A phenylalanine on a helix, set among aspartates and glutamates, was the most distinctive residue of this site on a CheY-like response regulator from Cytophaga. The binder was a nanobody, numbered here sequentially along its chain, as is the target. All structures were modelled, and every gain or loss described is a computational estimate rather than a measurement.

Target sequence, possibly one domain of the protein: MSKEIHFLLIDDDEDDREFFQFALEDINRNIGYTGVESGYDALHLLKNGPQPDYIFLDLNMPGMSGRECLMELKKDRVFSHIPVIIFSTSSDPYDREETKKLGAIDFITKPTKTSELVKSLNTFLSNHLSPKI

Starting nanobody: QVQLVESGGGLVQPGGRLRLSCAASGFDLSKFRRQWYRQSPGTERELVAAIGRSGRYTDYGDSVKGRFTISRDNAKTTVYLEMNSLKPEDTATYYCSARNLKVHYWGRGTQVTVSS

Structure prediction before any mutation:
Amino acid sequence: MSKEIHFLLIDDDEDDREFFQFALEDINRNIGYTGVESGYDALHLLKNGPQPDYIFLDLNMPGMSGRECLMELKKDRVFSHIPVIIFSTSSDPYDREETKKLGAIDFITKPTKTSELVKSLNTFLSNHLSPKI
Amino acid sequence: QVQLVESGGGLVQPGGRLRLSCAASGFDLSKFRRQWYRQSPGTERELVAAIGRSGRYTDYGDSVKGRFTISRDNAKTTVYLEMNSLKPEDTATYYCSARNLKVHYWGRGTQVTVSS
Repeated sequence: MSKEIHFLLIDDDEDDREFFQFALEDINRNIGYTGVESGYDALHLLKNGPQPDYIFLDLNMPGMSGRECLMELKKDRVFSHIPVIIFSTSSDPYDREETKKLGAIDFITKPTKTSELVKSLNTFLSNHLSPKI
Repeated sequence: QVQLVESGGGLVQPGGRLRLSCAASGFDLSKFRRQWYRQSPGTERELVAAIGRSGRYTDYGDSVKGRFTISRDNAKTTVYLEMNSLKPEDTATYYCSARNLKVHYWGRGTQVTVSS
């Protein structure tokens, strides 16, 4: 009974998208992955294809910022149910509080080491994918 | 058909150096993550080093950090492991691998023995 869990990463930085995928490849679960480089591309994908189980969203993007993208996702009745996790270099508590008010369910500060990201993602998955018994 | 072939293993004294190579054939693996694992008899296979598609992201097992360096040459679809300051506990069969989220390819392994 292997079910694929699909992650969408919205991040304009190609290096950060590679970093995220590198970490996912160490996770011993059936995970699908799509990386897009803008909020516009993300919204287009969501309107025209299958929805991800979780969205990871960078805050600092040109054009549509991560804050703006989060607001667009949460005001649309079709997408507002999809959990959004902020994935940002920021460690500012204000950014965490603001994005929580806008509807993000969690905030992950981008680590510099892949082992730290793997640990964070495993913790996240244990909290959301394992049955609570 | 994908084939991964390790080379460069052998017998070396403590404090010595070795360079392992892993050549790929049958498919272009330039878009695959590349890895080195090792296993001693009676132990679990453990990650030694990993390198991302671009070569910019690397990771190392704690016991080899600072002594081993992974690198890749995408034009030759080859991954390398430079092993310095070798210790008896580095004795193992070393396996290269290539993976993405859907597939995982393994080599046959090469023996490294560190002994006086």

The phenylalanine was the target's F22, and its helical neighbors included D15, E18, F19, L24, E25 and D26. The nanobody met them with R33 from CDR1, several CDR2 residues, and L101 from CDR3, which also reached the target's Y33 on a strand. Each mutant was built from and compared with the current lead, initially this starting design.

The first swap, R33N in CDR1, was computed to be highly unfavorable. The arginine had hydrogen-bonded to the backbone of the target's F22, packed against F22 and E25, and formed a salt bridge with D26. Asparagine can donate hydrogen bonds, but it is short and neutral, and probably could not span these partners. The mutant had no reliably modelled binding mode.

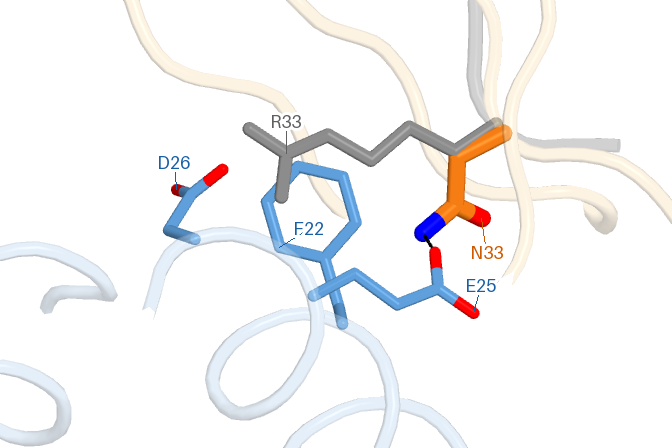
R33N beside target F22, E25 and D26, with the old side chain in gray, the new one in orange and target residues in blue. In every panel, a dashed line is a polar contact in that particular model; the description keeps to bonds found in a majority of the models.

With R33Y, predicted affinity fell steeply. Tyrosine offered more reach and a ring that might have lain against the target's F22, yet the complex could not be modelled with confidence. Like asparagine, it lacked a positive charge to pair with the target's D26.

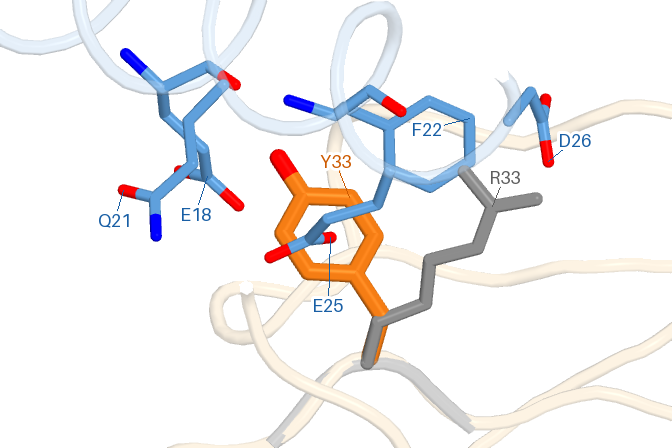
R33Y laid onto the lead's pose, near target E18, Q21, F22, E25 and D26.

R99N, in CDR3, was far inferior by the score. This arginine had only grazed the target's E25, and the mutant's placement was uncertain, so direct contacts explained little. Losing a positive charge near an acidic surface may have mattered, as may a change in the loop's shape.

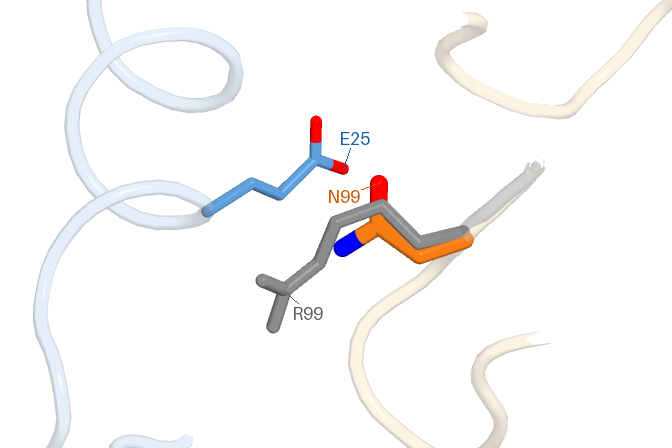
R99N laid onto the lead's pose, near target E25.

Predicted affinity dropped sharply for R33L, which yielded no dependable complex. Leucine could in principle pack against the target's F22, but could supply neither the side-chain hydrogen bond nor the salt bridge. Amide, aromatic and aliphatic replacements had now fared alike, suggesting that this position needed arginine's combination of length, charge and hydrogen bonding.

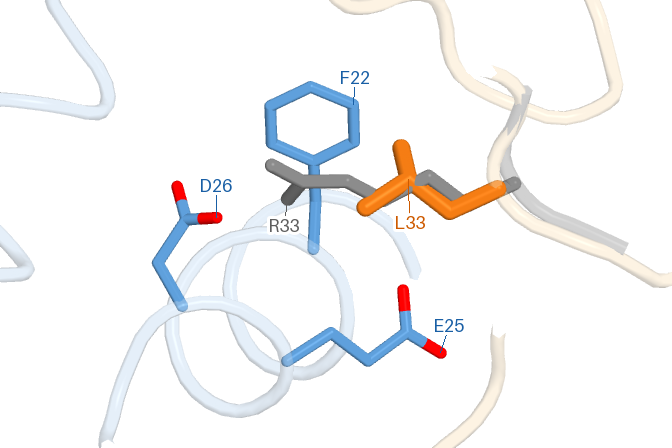
R33L laid onto the lead's pose, near target F22, E25 and D26.

The double mutant Q35Y/R53A was computed to be strongly unfavorable. The binder's Q35, in CDR1, had made no consistent contact with the target, while R53, in CDR2, had hydrogen-bonded to the target's E18 through its backbone, something alanine could also do. With no trustworthy model of the mutant, the loss could not be assigned to the added bulk at one position or the missing charge at the other.

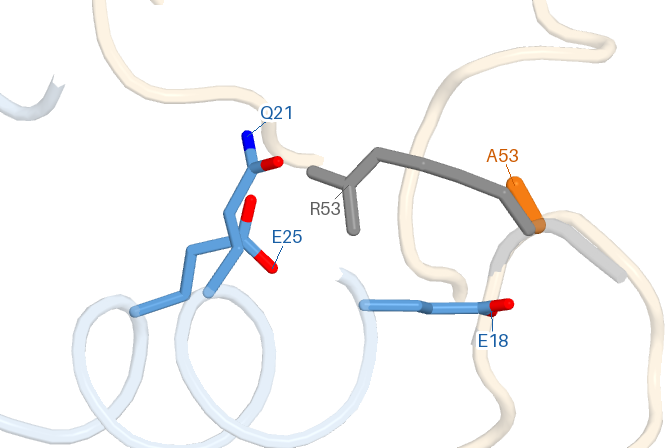
R53A from the double mutant laid onto the lead's pose, near target E18, Q21 and E25.

G52I, in CDR2, scored far below the current lead. The glycine had sat just within reach of the target's E18 and F22, and the isoleucine version found no convincing orientation. A bulky, branched side chain probably did not fit so near the helix.

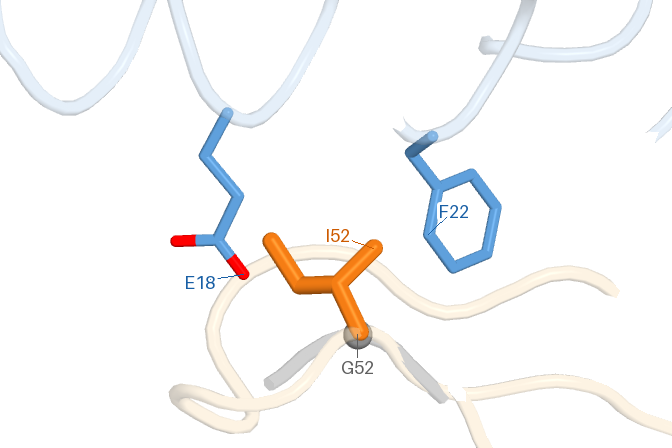
G52I laid onto the lead's pose, near target E18 and F22.

For G52R, too, the fall in predicted affinity was large, and no clear binding mode emerged. A positive charge beside the target's E18 might seem attractive, but arginine needs a good deal of room. Crowding was the simplest reading of both swaps at this glycine.

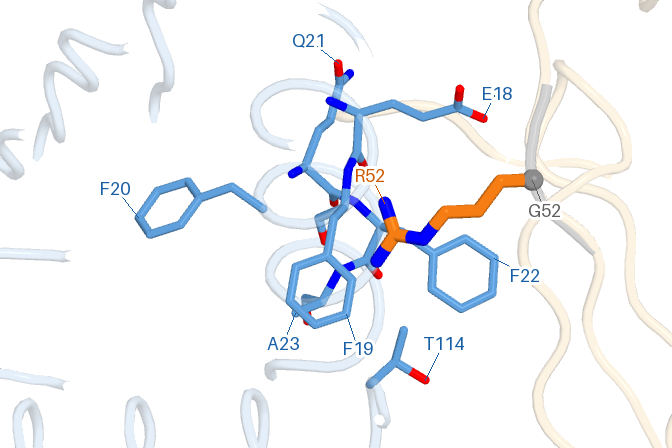
G52R laid onto the lead's pose, near target E18 through A23 and T114.

Y57K/R99Y proved much inferior by the score. The binder's Y57, in CDR2, had packed against the target's E18, F19 and F22 and hydrogen-bonded to the backbone of D15. Lysine gave up that ring, while tyrosine at 99 removed the charge near the target's E25. Either swap could have accounted for the poorly defined complex.

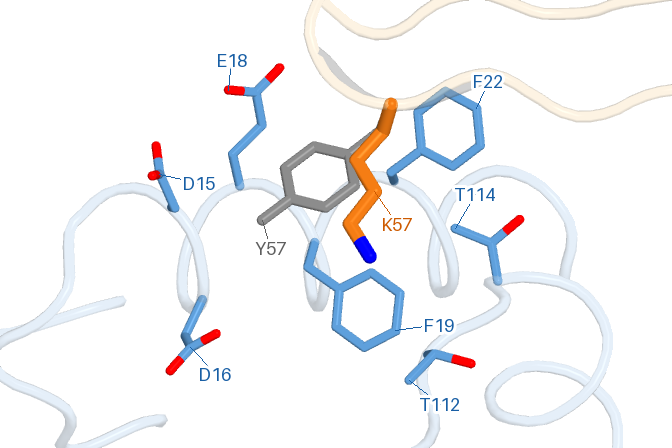
Y57K from the double mutant laid onto the lead's pose, near target D15, E18, F19, F22 and their neighbors.

L101N, in CDR3, was computed to be unfavorable, though less severely than the preceding mutants. The leucine had rested against the target's L24, E25 and Y33, a partly hydrophobic patch between helix and strand. Asparagine is similar in size but polar, and was presumably a poorer partner for that surface. Its own contacts could not be established.

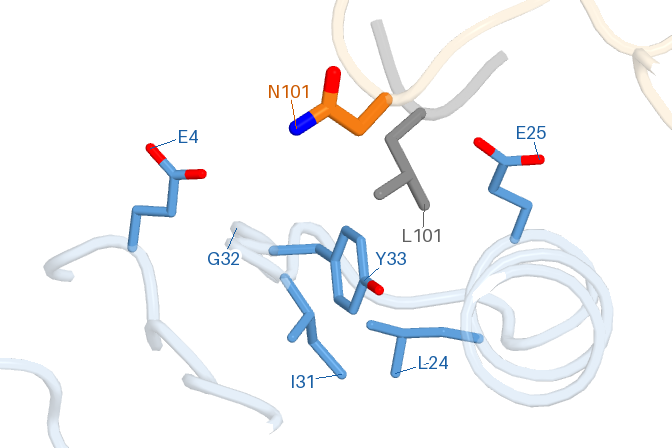
L101N near target E4, L24, E25, I31, G32 and Y33.

Predicted affinity declined heavily with A50Y/L101Y. The binder's A50, in CDR2, had lightly touched the target's F22, and L101 had fitted against the target's L24, E25 and Y33. Both swaps introduced a large ring where space may have been limited, but the mutant could not be placed reliably and neither could be blamed alone.

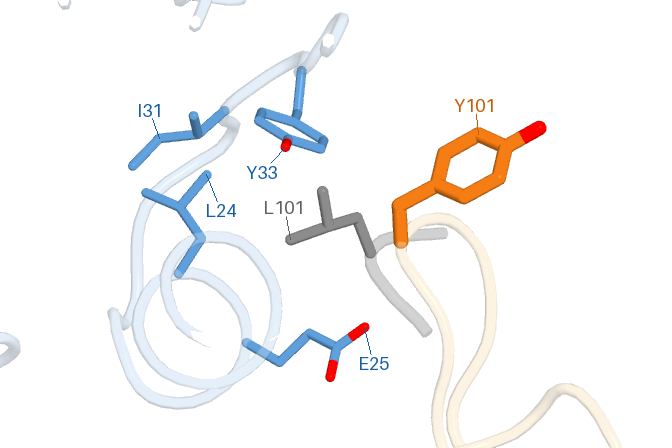
L101Y from the double mutant laid onto the lead's pose, near target L24, E25, I31 and Y33.

R56K, in CDR2, was computed to be favorable and became the current lead. Lysine packed against the target's D15 and formed a salt bridge with it, just as arginine had. A positive charge evidently suited this end of the helix, although the unchanged contacts did not explain why lysine was preferred.

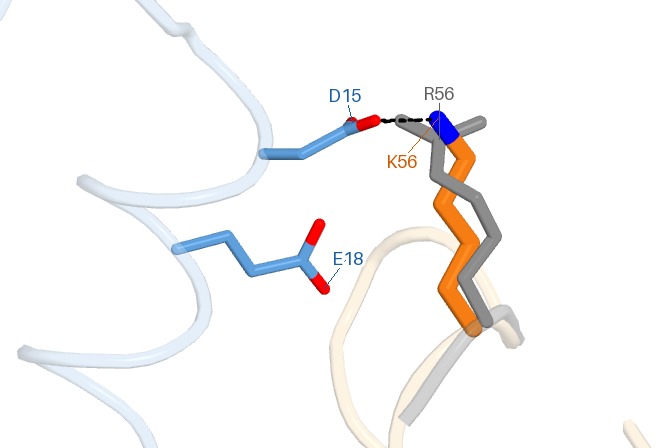
R56K beside target D15 and E18.

N100Q, made in CDR3 of the K56 design, was far inferior by the score. The asparagine had been in only marginal contact with the target's E25, and glutamine lengthened it by a single methylene, yet the modelled complex became unreliable. The contacts offered no explanation; the asparagine may have helped to shape the loop bearing L101.

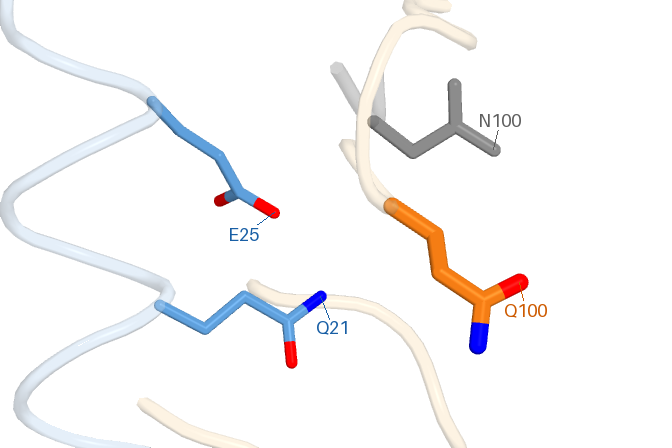
N100Q near target Q21 and E25.

A50W/Y57K brought a large fall in predicted affinity and no credible binding mode. Tryptophan put the largest side chain where alanine had just reached the target's F22, and lysine again removed the ring lying against the target's E18, F19 and F22. Crowding and lost packing were both plausible causes, and this mutant did not separate them.

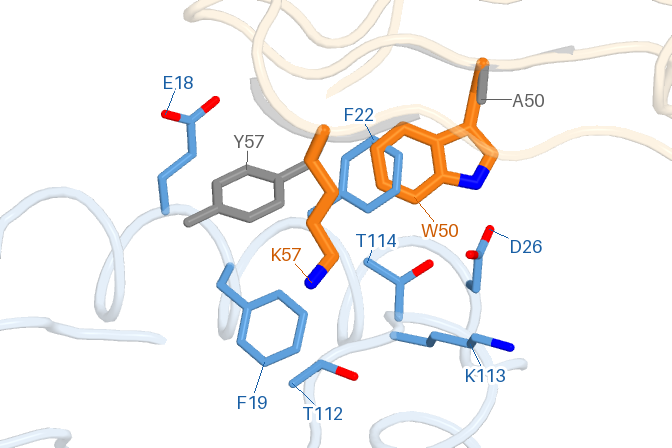
A50W/Y57K laid onto the lead's pose, near target E18, F19, F22, D26 and T112 through T114.

R53I/Y57W was computed to be very unfavorable. In the current lead, the binder's R53 packed against the target's E18 and hydrogen-bonded to Q21, besides its backbone bond to E18. Isoleucine had no polar side chain to offer Q21, and tryptophan, although aromatic, may have been too large for the tyrosine's place. The model was too uncertain to say which mattered.

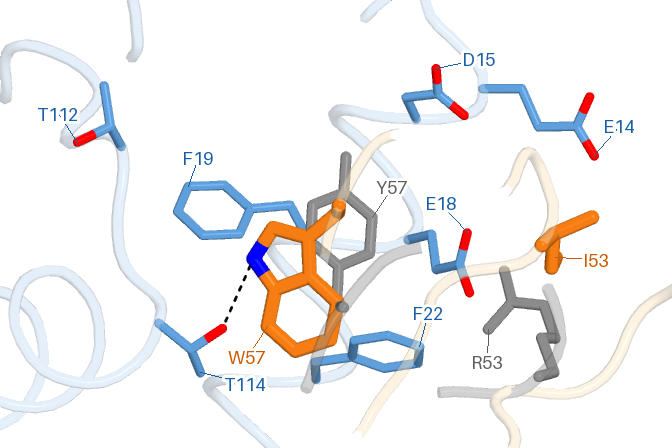
R53I/Y57W near target E14, D15, E18, F19, F22, T112 and T114.

With Y57F, predicted affinity rose, and this mutant took over as the current lead. Phenylalanine kept the packing against the target's E18, F19 and F22 while giving up the hydrogen bond to the backbone of D15. The ring therefore appeared to be the useful part of the tyrosine. Contacts shifted elsewhere as well: the binder's R33 gained a salt bridge to E25, its R53 gained one to E18 and exchanged its hydrogen bond with Q21 for packing, and its S54 lost its hydrogen bonds to E18. The benefit may have come partly from this resettling.

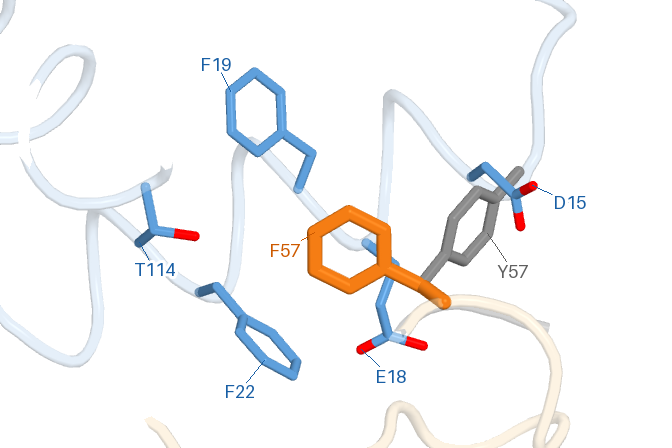
Y57F, with the old binder laid onto the new pose, near target D15, E18, F19, F22 and T114.

G52S/R53G was superior by the score and was kept alongside K56 and F57. Where glycine had merely skimmed the target's E18 and F22, serine packed against both and hydrogen-bonded to E18, apparently fitting where isoleucine and arginine had not. Position 53 surrendered its backbone hydrogen bond to E18, its salt bridges to E18 and E25 and its packing on Q21, retaining only a faint contact with E18.

Nearby, the binder's S54 recovered its hydrogen bonds to E18 and K56 regained packing on D15. Lost were the salt bridges from binder R33 to target E25 and from binder D62 to target K113, and a hydrogen bond from binder D59 to target T114. Glycine's flexibility may have let the loop settle around E18, but neither swap was tested alone, so the credit belonged to the pair.

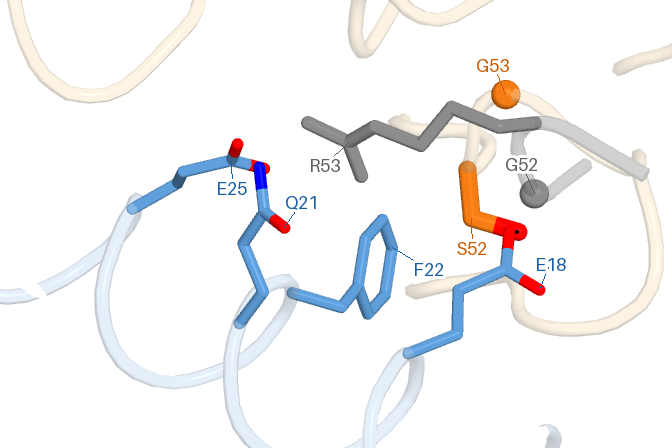
G52S/R53G near target E18, Q21, F22 and E25.

The best design overall was thus G52S/R53G/R56K/Y57F, with all its swaps in CDR2. It was far superior to the starting nanobody by the score, and its interface was modelled with confidence.

Final nanobody: QVQLVESGGGLVQPGGRLRLSCAASGFDLSKFRRQWYRQSPGTERELVAAISGSGKFTDYGDSVKGRFTISRDNAKTTVYLEMNSLKPEDTATYYCSARNLKVHYWGRGTQVTVSS

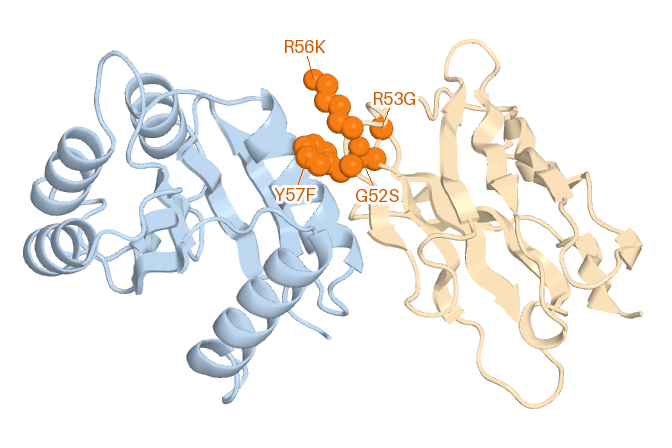
The final complex, with the target in pale blue, the binder in pale orange and the side chains that differ from the start as orange spheres.

The predictions favored a binder that surrounded the target's F22 and supplied partners for the acidic residues around it. Arginine at binder position 33 reached both the F22 backbone and D26, while phenylalanine at 57 covered D15, E18, F19 and F22. The binder's A50 and D59 also packed against F22, although D59 lay close to the like-charged D26. The target's E18 was well served by small hydroxyl side chains at 52 and 54, with glycine between them, and D15 by lysine at 56. In CDR3, the preferred residues were R99, which in the final model packed against E25 and hydrogen-bonded to its backbone, N100, and the hydrophobic L101 against the target's L24, E25 and Y33.

The predictions argued against neutral replacements for the binder's R33 or R99, bulky side chains at 52, glutamine at 100 and a polar amide at 101. Large rings at 35, 50 or 101, and lysine or tryptophan at 57, were also suspect, though they were seen only in double mutants.